# Side-chain replacements in a minibinder against a Runella VOC family protein

Target, a VOC family protein from Runella: MIQLTPYLNFEGNCREAMLYYQQCLGGELRLQPVAESPMSAQMPAEVGNQILHAVLEKEGKILLLASDMLGNKRVGGNSITLSIYFQQLNETQVAFEKLAQNGVVTQPLHQTFWGATLGMLTDKFGNHWIFHFSKHPNS

Starting minibinder: MSIPERIRADPDPSEEYLESLLEEMVRKGESEMYMISVMKLLQDLFPGKTKNIVKKQIEKNKQ

Predicted structure:
């Protein structure tokens, strides 16, 4: 079985971003700083607090992987938008409101012509999202 | 022409025309992921018109 999981790159703020995503989306977060890894002896001390590997997992499923680029330059863009489907309307509304903080709401959360809930935003870390919920998902 | 192709073919469509395309995809029973992708396309190509269409839908839903 093939699986695809977003792997997010950060330029020193991976810990902040992944804690924030956990706050917005829920789930269990695992973080491995460089200083607490076998790689620490091979890395400059100034990157010790940066994140070598991060995993946000919910209900036995990995939602997001992430790391800091450890001195490498991050280039943001618009070529990827993350589409997240929620099981409950309230969860959708709460997560959208939280993730929109200090970001840009590009399409406000609303009930569509076909009765789904849909919204679009760019979060404060520059990542793009579509939020959707449907009581009767595509059958 | 598909609905996405028709959207891309008109550089300055009316909001009324765009709404008619959205209604057509619902009438045809298109999948939810297809309909979401059309909304994304409208947001990318016509953000001002899409804003007005979404505002209109929000006001309608308050009724």
């Amino acid at each position: 079985m093939i699986q695809l999981t977003p792997y997010l790159n950060f330029e020193g703020n991976c810990r902040e971003a992944m804690l924030y995503y956990q706050q917005c989306l829920g789930g269990e977060l695992r973080l491995q700083p460089v200083a607490e890894s076998p790689m620490s002896a091979q890395m400059p001390a100034e990157v010790g607090n940066q994140i070598l590997h991060a995993v946000l997992e919910k209900e036995g499923k990995i939602l997001l992987l992430a790391s800091d680029m450890l001195g490498n330059k991050r280039v943001g863009g618009n070529s990827i938008t993350l589409s997240i489907y929620f099981q409950q309307l309230n969860e959708t509304q709460v997560a959208f409101e939280k993730l929109a903080q200090n970001g840009v709401v590009t399409q406000p959360l609303h009930q569509t012509f076909w009765g789904a809930t849909l919204g679009m935003l760019t979060d404060k870390f520059g990542n793009h999202w579509i939020f959707h919920f449907s009581k009767h998902p595509n059958s | 022409m598909s609905i996405p192709e028709r959207i891309r073919a008109d550089p300055d469509p009316s909001e009324e025309y765009l709404e008619s395309l959205l209604e057509e995809m619902v009438r045809k029973g298109e999948s939810e992921m297809y309909m979401i992708s059309v909304m994304k396309l409208l947001q990318d190509l016509f953000p001002g018109k899409t804003k007005n269409i979404v505002k209109k839908q929000i006001e309608k839903n308050k009724q």

The site combined a strand surface, including L118, M120, I130 and H132, with a stretch from T106 to the aromatic loop residues F113 and W114. Binder helix 3 lay across the strands, helix 2 met the aromatic pair, and helix 4 followed Q107 through F113. The binder had 63 residues, and every higher number below belongs to the target.

All structures and outcomes were computed, not measured, and may be mistaken.

## Variant 1: P4K, M33N and M35R

P4 had no lasting target contact, M33 grazed H132 and N138, and M35 rested against W114. The predicted effect of replacing them was positive, and all three replacements were carried forward.

N33 hydrogen-bonded to Y85, while R35 still lay against W114. Nearby, E32 gained a hydrogen bond to H132, and E23 reached F113. Arginine can cover an aromatic ring while keeping its charge near water, which may suit this loop, although no replacement was tested alone.

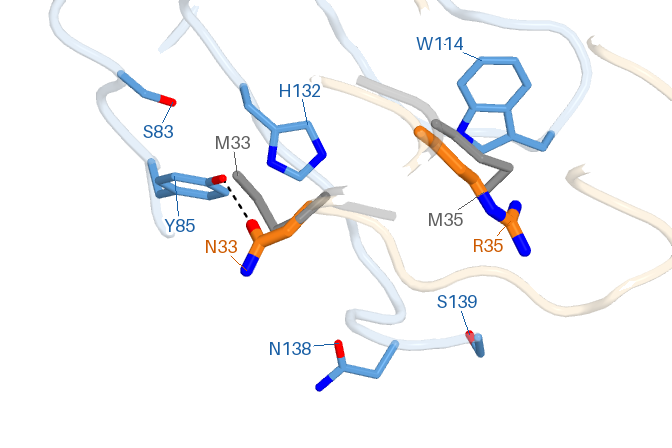
M35R and M33N near target S83, Y85, W114 and H132, with old side chains gray, new ones orange and target residues blue. Only one of the repeated predictions is pictured each time, with dashes for its possible hydrogen bonds; some don't hold up in repeat predictions, and the text doesn't count them.

## Variant 2: K51A and K55Q

Neither of these helix 4 lysines touched the target consistently. The variant came out ahead in the prediction and became the best design so far.

A51 and Q55 made no lasting contact either, so the interface contacts did not explain the gain.

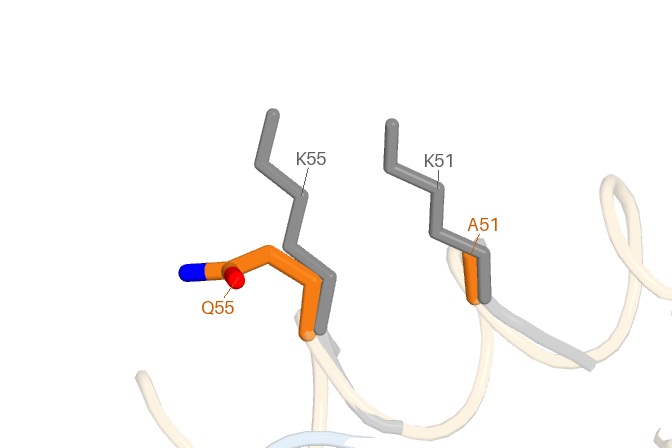
K51A and K55Q, with no target residue near enough to draw.

## Variant 3: N33M, R35M and A51R

N33 had bonded to Y85 and R35 had covered W114, whereas A51 had no regular partner. The replacements were expected to reduce affinity greatly and were dropped.

M33 lost the bond, but M35 still touched W114. Restoring both original methionines thus suggested that the polar pair mattered, though A51R could have contributed.

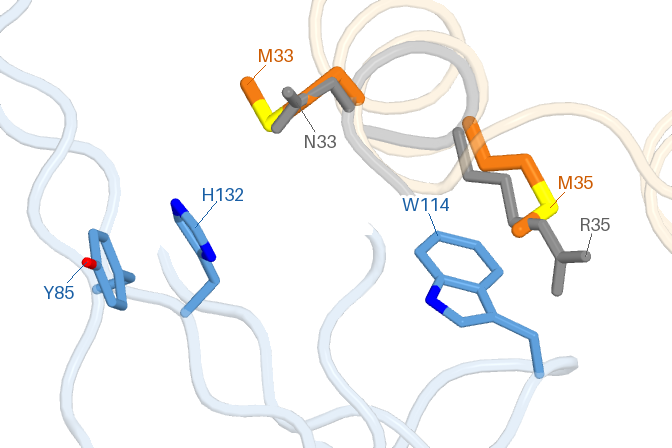
R35M and N33M near target Y85, W114 and H132.

## Variant 4: I36M and N61S

I36 sat among Y85, L118, I130 and H132, and N61 hydrogen-bonded to the Q111 backbone. By the model, this variant was less likely to bind, and it was set aside.

M36 retained only Y85 and I130. S61 lost Q111, probably because serine was too short to reach it.

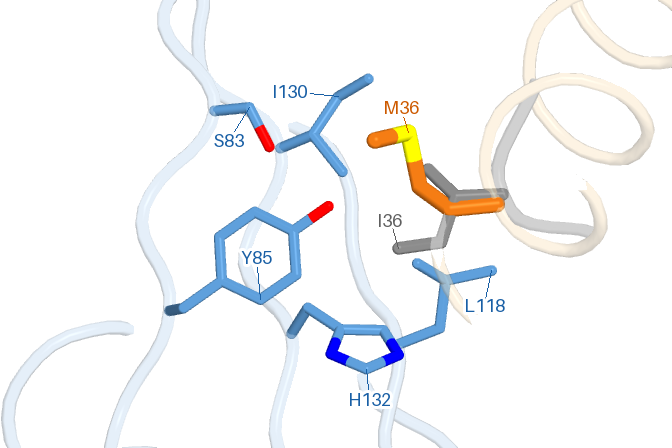
I36M among target S83, Y85, L118, I130 and H132.

## Variant 5: E32S, R35M and M39L

E32 formed hydrogen bonds to W114 and H132, plus a backbone bond to S139. R35 and M39 both met W114, and M39 also met L118. The variant fell far behind the best design so far in the prediction.

M35 and L39 kept their partners, but S32 only brushed W114, and K40 lost M120. Losing the glutamate's bonds was a plausible cause, as was losing the arginine.

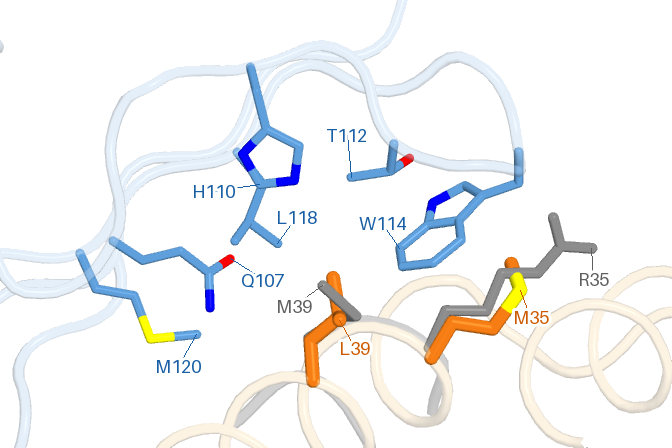
M39L and R35M near target W114, L118 and M120.

## Variant 6: E32P and R35W

These replacements removed the glutamate bonded to W114, H132 and S139 and the arginine beside W114. The predicted effect was strongly negative, and neither was kept.

P32 touched only N138, while W35 lay against W114. Proline cannot reproduce glutamate's hydrogen bonds, and an aromatic neighbor for W114 apparently did not compensate.

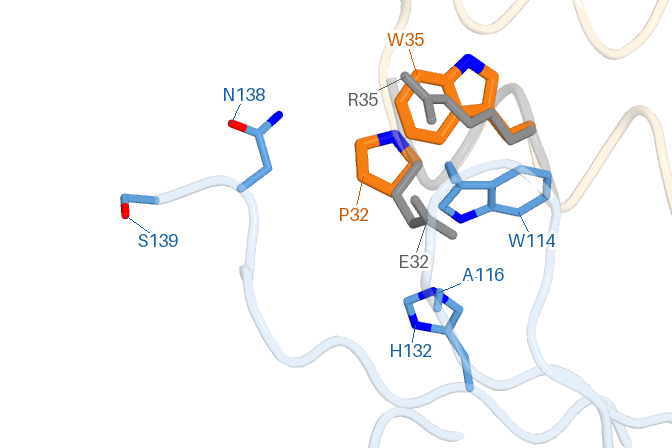
E32P and R35W near target W114, H132, N138 and S139.

## Variant 7: S31D and N61Q

S31, in a binder loop, skimmed S139, while N61 bonded to the Q111 backbone. The pair was expected to hurt binding and was discarded.

D31 met N138, and Q61 preserved the backbone bond while adding packing against Q111. These added contacts left the setback unexplained.

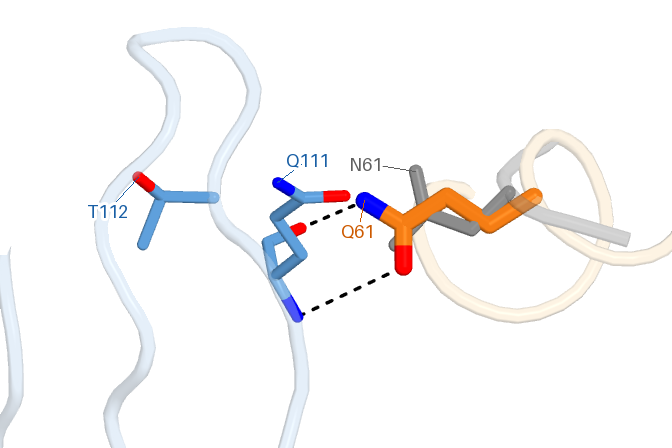
N61Q beside target Q111 and T112.

## Variant 8: L22I, R35V and V54I

L22 had rested on F113, R35 on W114, and V54 on Q107 and H110. The model made this variant much less likely to bind than the best design so far.

All three positions kept their partners, and I22 also reached W114, but M25 and M39 both lost that ring. Side chains branched near the backbone at 22 and 35 may have disturbed the helical packing around it.

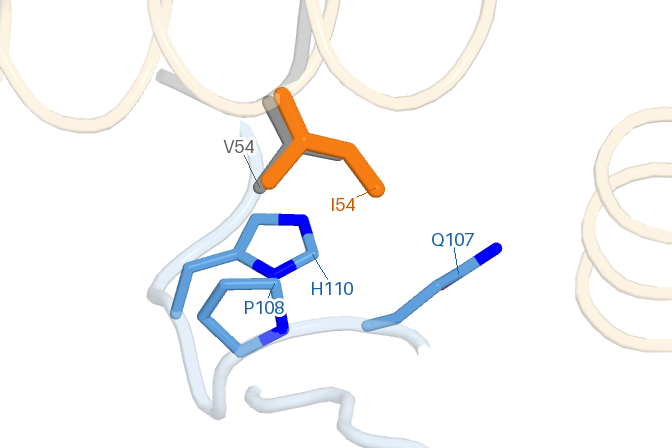
V54I beside target Q107, P108 and H110.

## Variant 9: N33V and I36M

N33 supplied the bond to Y85, and I36 contacted Y85, L118, I130 and H132. Predicted binding was essentially unchanged, so the best design so far stayed in place.

V33 only grazed Y85, M36 again kept just Y85 and I130, and E32 gained contact with S134. The Y85 bond therefore seemed dispensable. The result also pointed toward N61S as the liability in variant 4, unless V33 offset a cost of M36 here.

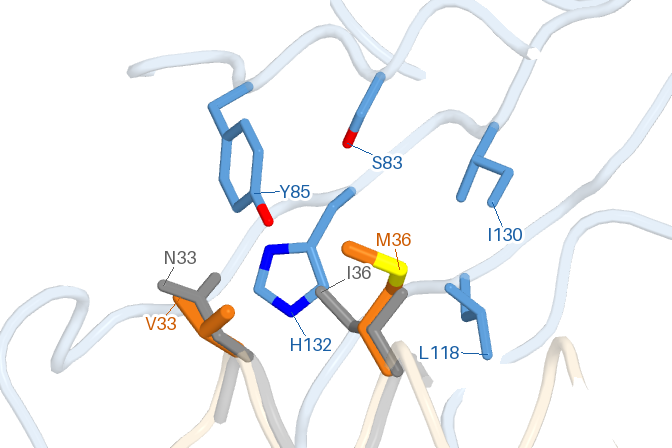
I36M and N33V near target Y85, L118, I130 and H132.

## Variant 10: E23K, V26Y and N61H

E23 touched F113, V26 touched F113 and W114, and N61 bonded to Q111. Together the replacements were expected to reduce affinity and were not retained.

K23 and Y26 kept the same aromatic partners. H61 lay against Q111 without the hydrogen bond, while Q57 gained a bond there and left T112. That rearrangement along helix 4 may have been costly.

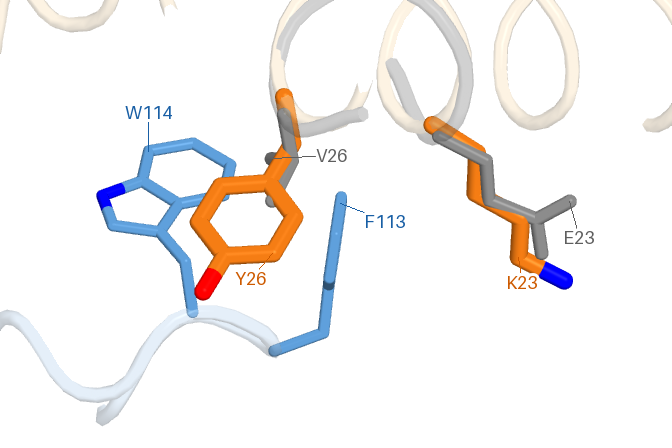
V26Y and E23K beside target F113 and W114.

## Variant 11: L22I and V54T

L22 met F113, and V54 spanned Q107 and H110. This variant came out far behind in the prediction and was rejected.

I22 again touched both aromatic rings, whereas T54 lost Q107. Threonine's hydroxyl may have suited this spot less than valine's methyl. However, L22I also appeared in the large loss of variant 8, making it another suspect.

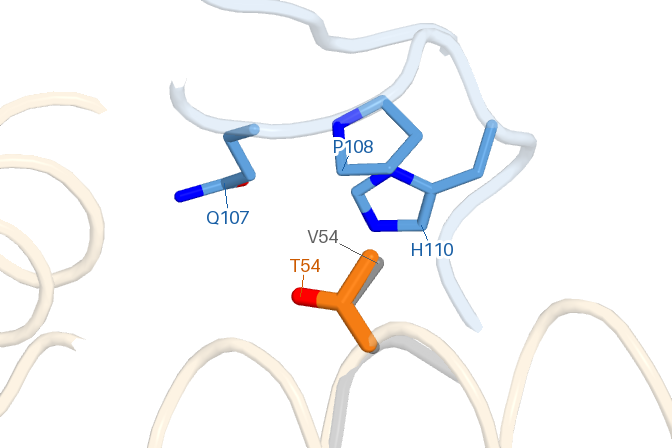
V54T beside target Q107, P108 and H110.

## Variant 12: M39F and Q43H

M39 lay against W114 and L118. Q43 bonded to Q107 and the T106 backbone and touched M120. The predicted effect was negative, and both original residues stayed.

F39 left W114 and contacted Q107, H110, L118 and M120. H43 kept the bond to Q107 but not to T106. I36 lost L118 and V54 lost Q107, suggesting that the rigid rings crowded their neighbors.

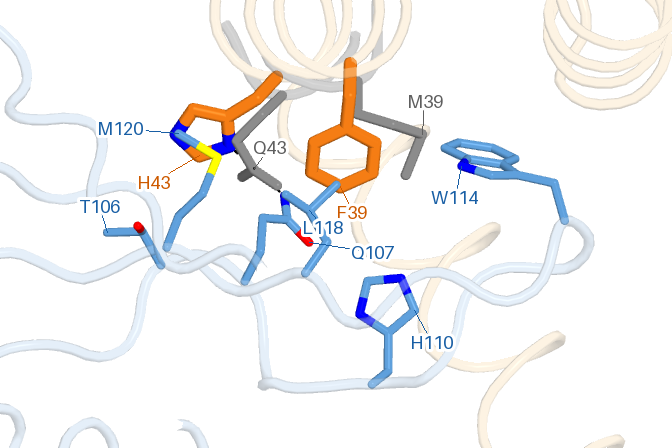
M39F and Q43H near target T106, Q107, H110, W114, L118 and M120.

## Variant 13: K40Y and V54Y

K40 stretched over T81, M120 and I130, while V54 sat against Q107 and H110. The tyrosines were expected to hurt binding severely and were not adopted.

The model could not place this binder reliably, so no new contacts could be assigned. One or both rings may have been too bulky.

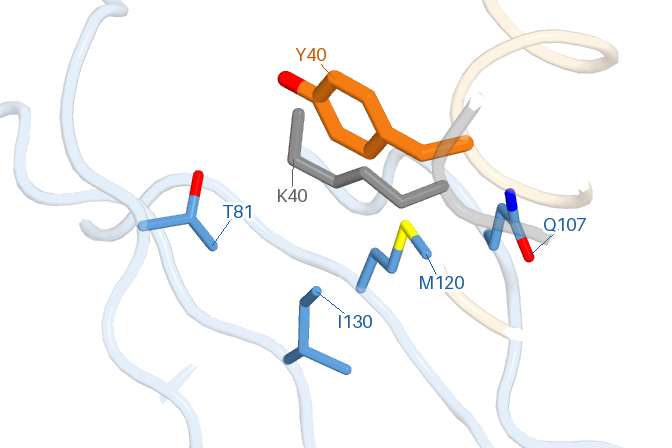
K40Y with target T81, Q107, M120 and I130.

## Variant 14: E23S and M39F

E23 had leaned on F113, and M39 on W114 and L118. In the prediction, the variant came out behind the best design so far.

S23 scarcely reached F113, while F39 this time kept both of methionine's partners. Reduced coverage of F113 or phenylalanine's rigidity could have been responsible.

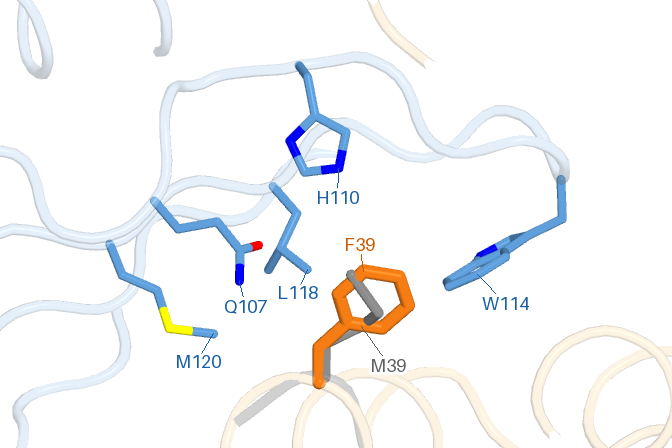
M39F near target Q107, H110, W114, L118 and M120.

## Variant 15: M39L, Q43N and V54I

M39 contacted W114 and L118, Q43 engaged T106, Q107 and M120, and V54 met Q107 and H110. The replacements made binding less likely, by the model, and were dropped.

L39 and I54 retained their partners, but N43 kept only the T106 backbone bond. One methylene shorter than glutamine, asparagine probably could not span the same surface.

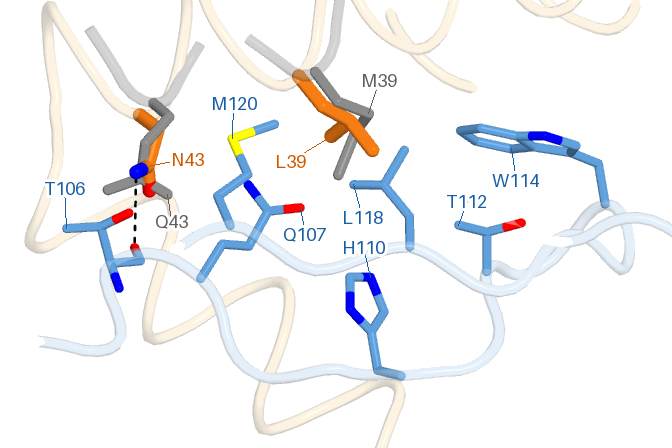
M39L and Q43N near target T106, Q107, W114, L118 and M120.

## Variant 16: L22E and I36A

L22 adjoined F113, and I36 filled the space among Y85, L118, I130 and H132. A large reduction in affinity was predicted, and the pair was discarded.

E22 still met F113 but put a charge in a nonpolar contact. A36 hardly reached L118 and H132, and E32 lost its hold on H132. Alanine probably left too much space unfilled.

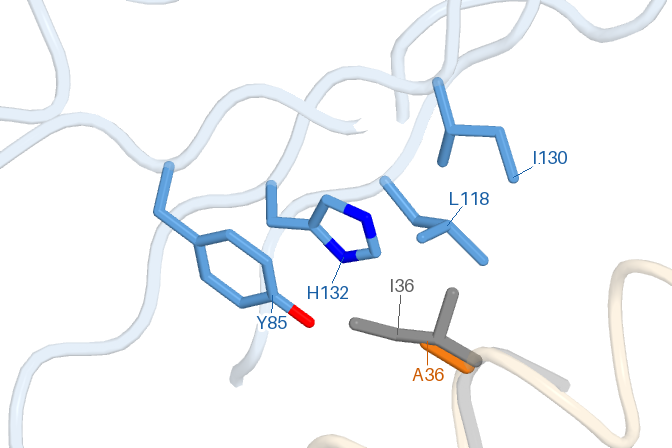
I36A among target Y85, L118, I130 and H132.

## The final design

The overall best was variant 2, carrying P4K, M33N, M35R, K51A and K55Q. It came out far ahead of the start in the prediction, with a confidently modelled interface.

Final sequence: MSIKERIRADPDPSEEYLESLLEEMVRKGESENYRISVMKLLQDLFPGKTANIVQKQIEKNKQ

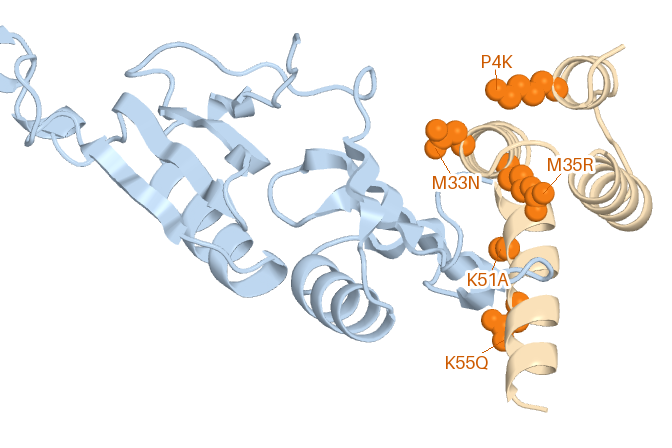
The final complex, with the target pale blue, the binder pale orange and side chains that differ from the start as orange spheres.

## What the target wants from a binder

The predictions favored nonpolar coverage of target F113 and W114 by binder L22, M25 and V26, with R35 also against W114. Every variant that removed this arginine fell far behind. Over the strands, they favored a substantial aliphatic residue at 36, flexible methionine at 39 and the long chain of K40.

Around that core, the preferred polar residues had the reach to form specific hydrogen bonds: E32 to W114 and H132, Q43 to T106 and Q107, and N61 to Q111. Compact V54 suited the surface at Q107 and H110, while position 33 appeared more tolerant.

The predictions disfavored combinations that shortened residues 32, 36 or 43, replaced L22 or N61, or put aromatic rings at 39, 40 or 54. Because replacements always came in groups, these preferences remained inferences about individual positions.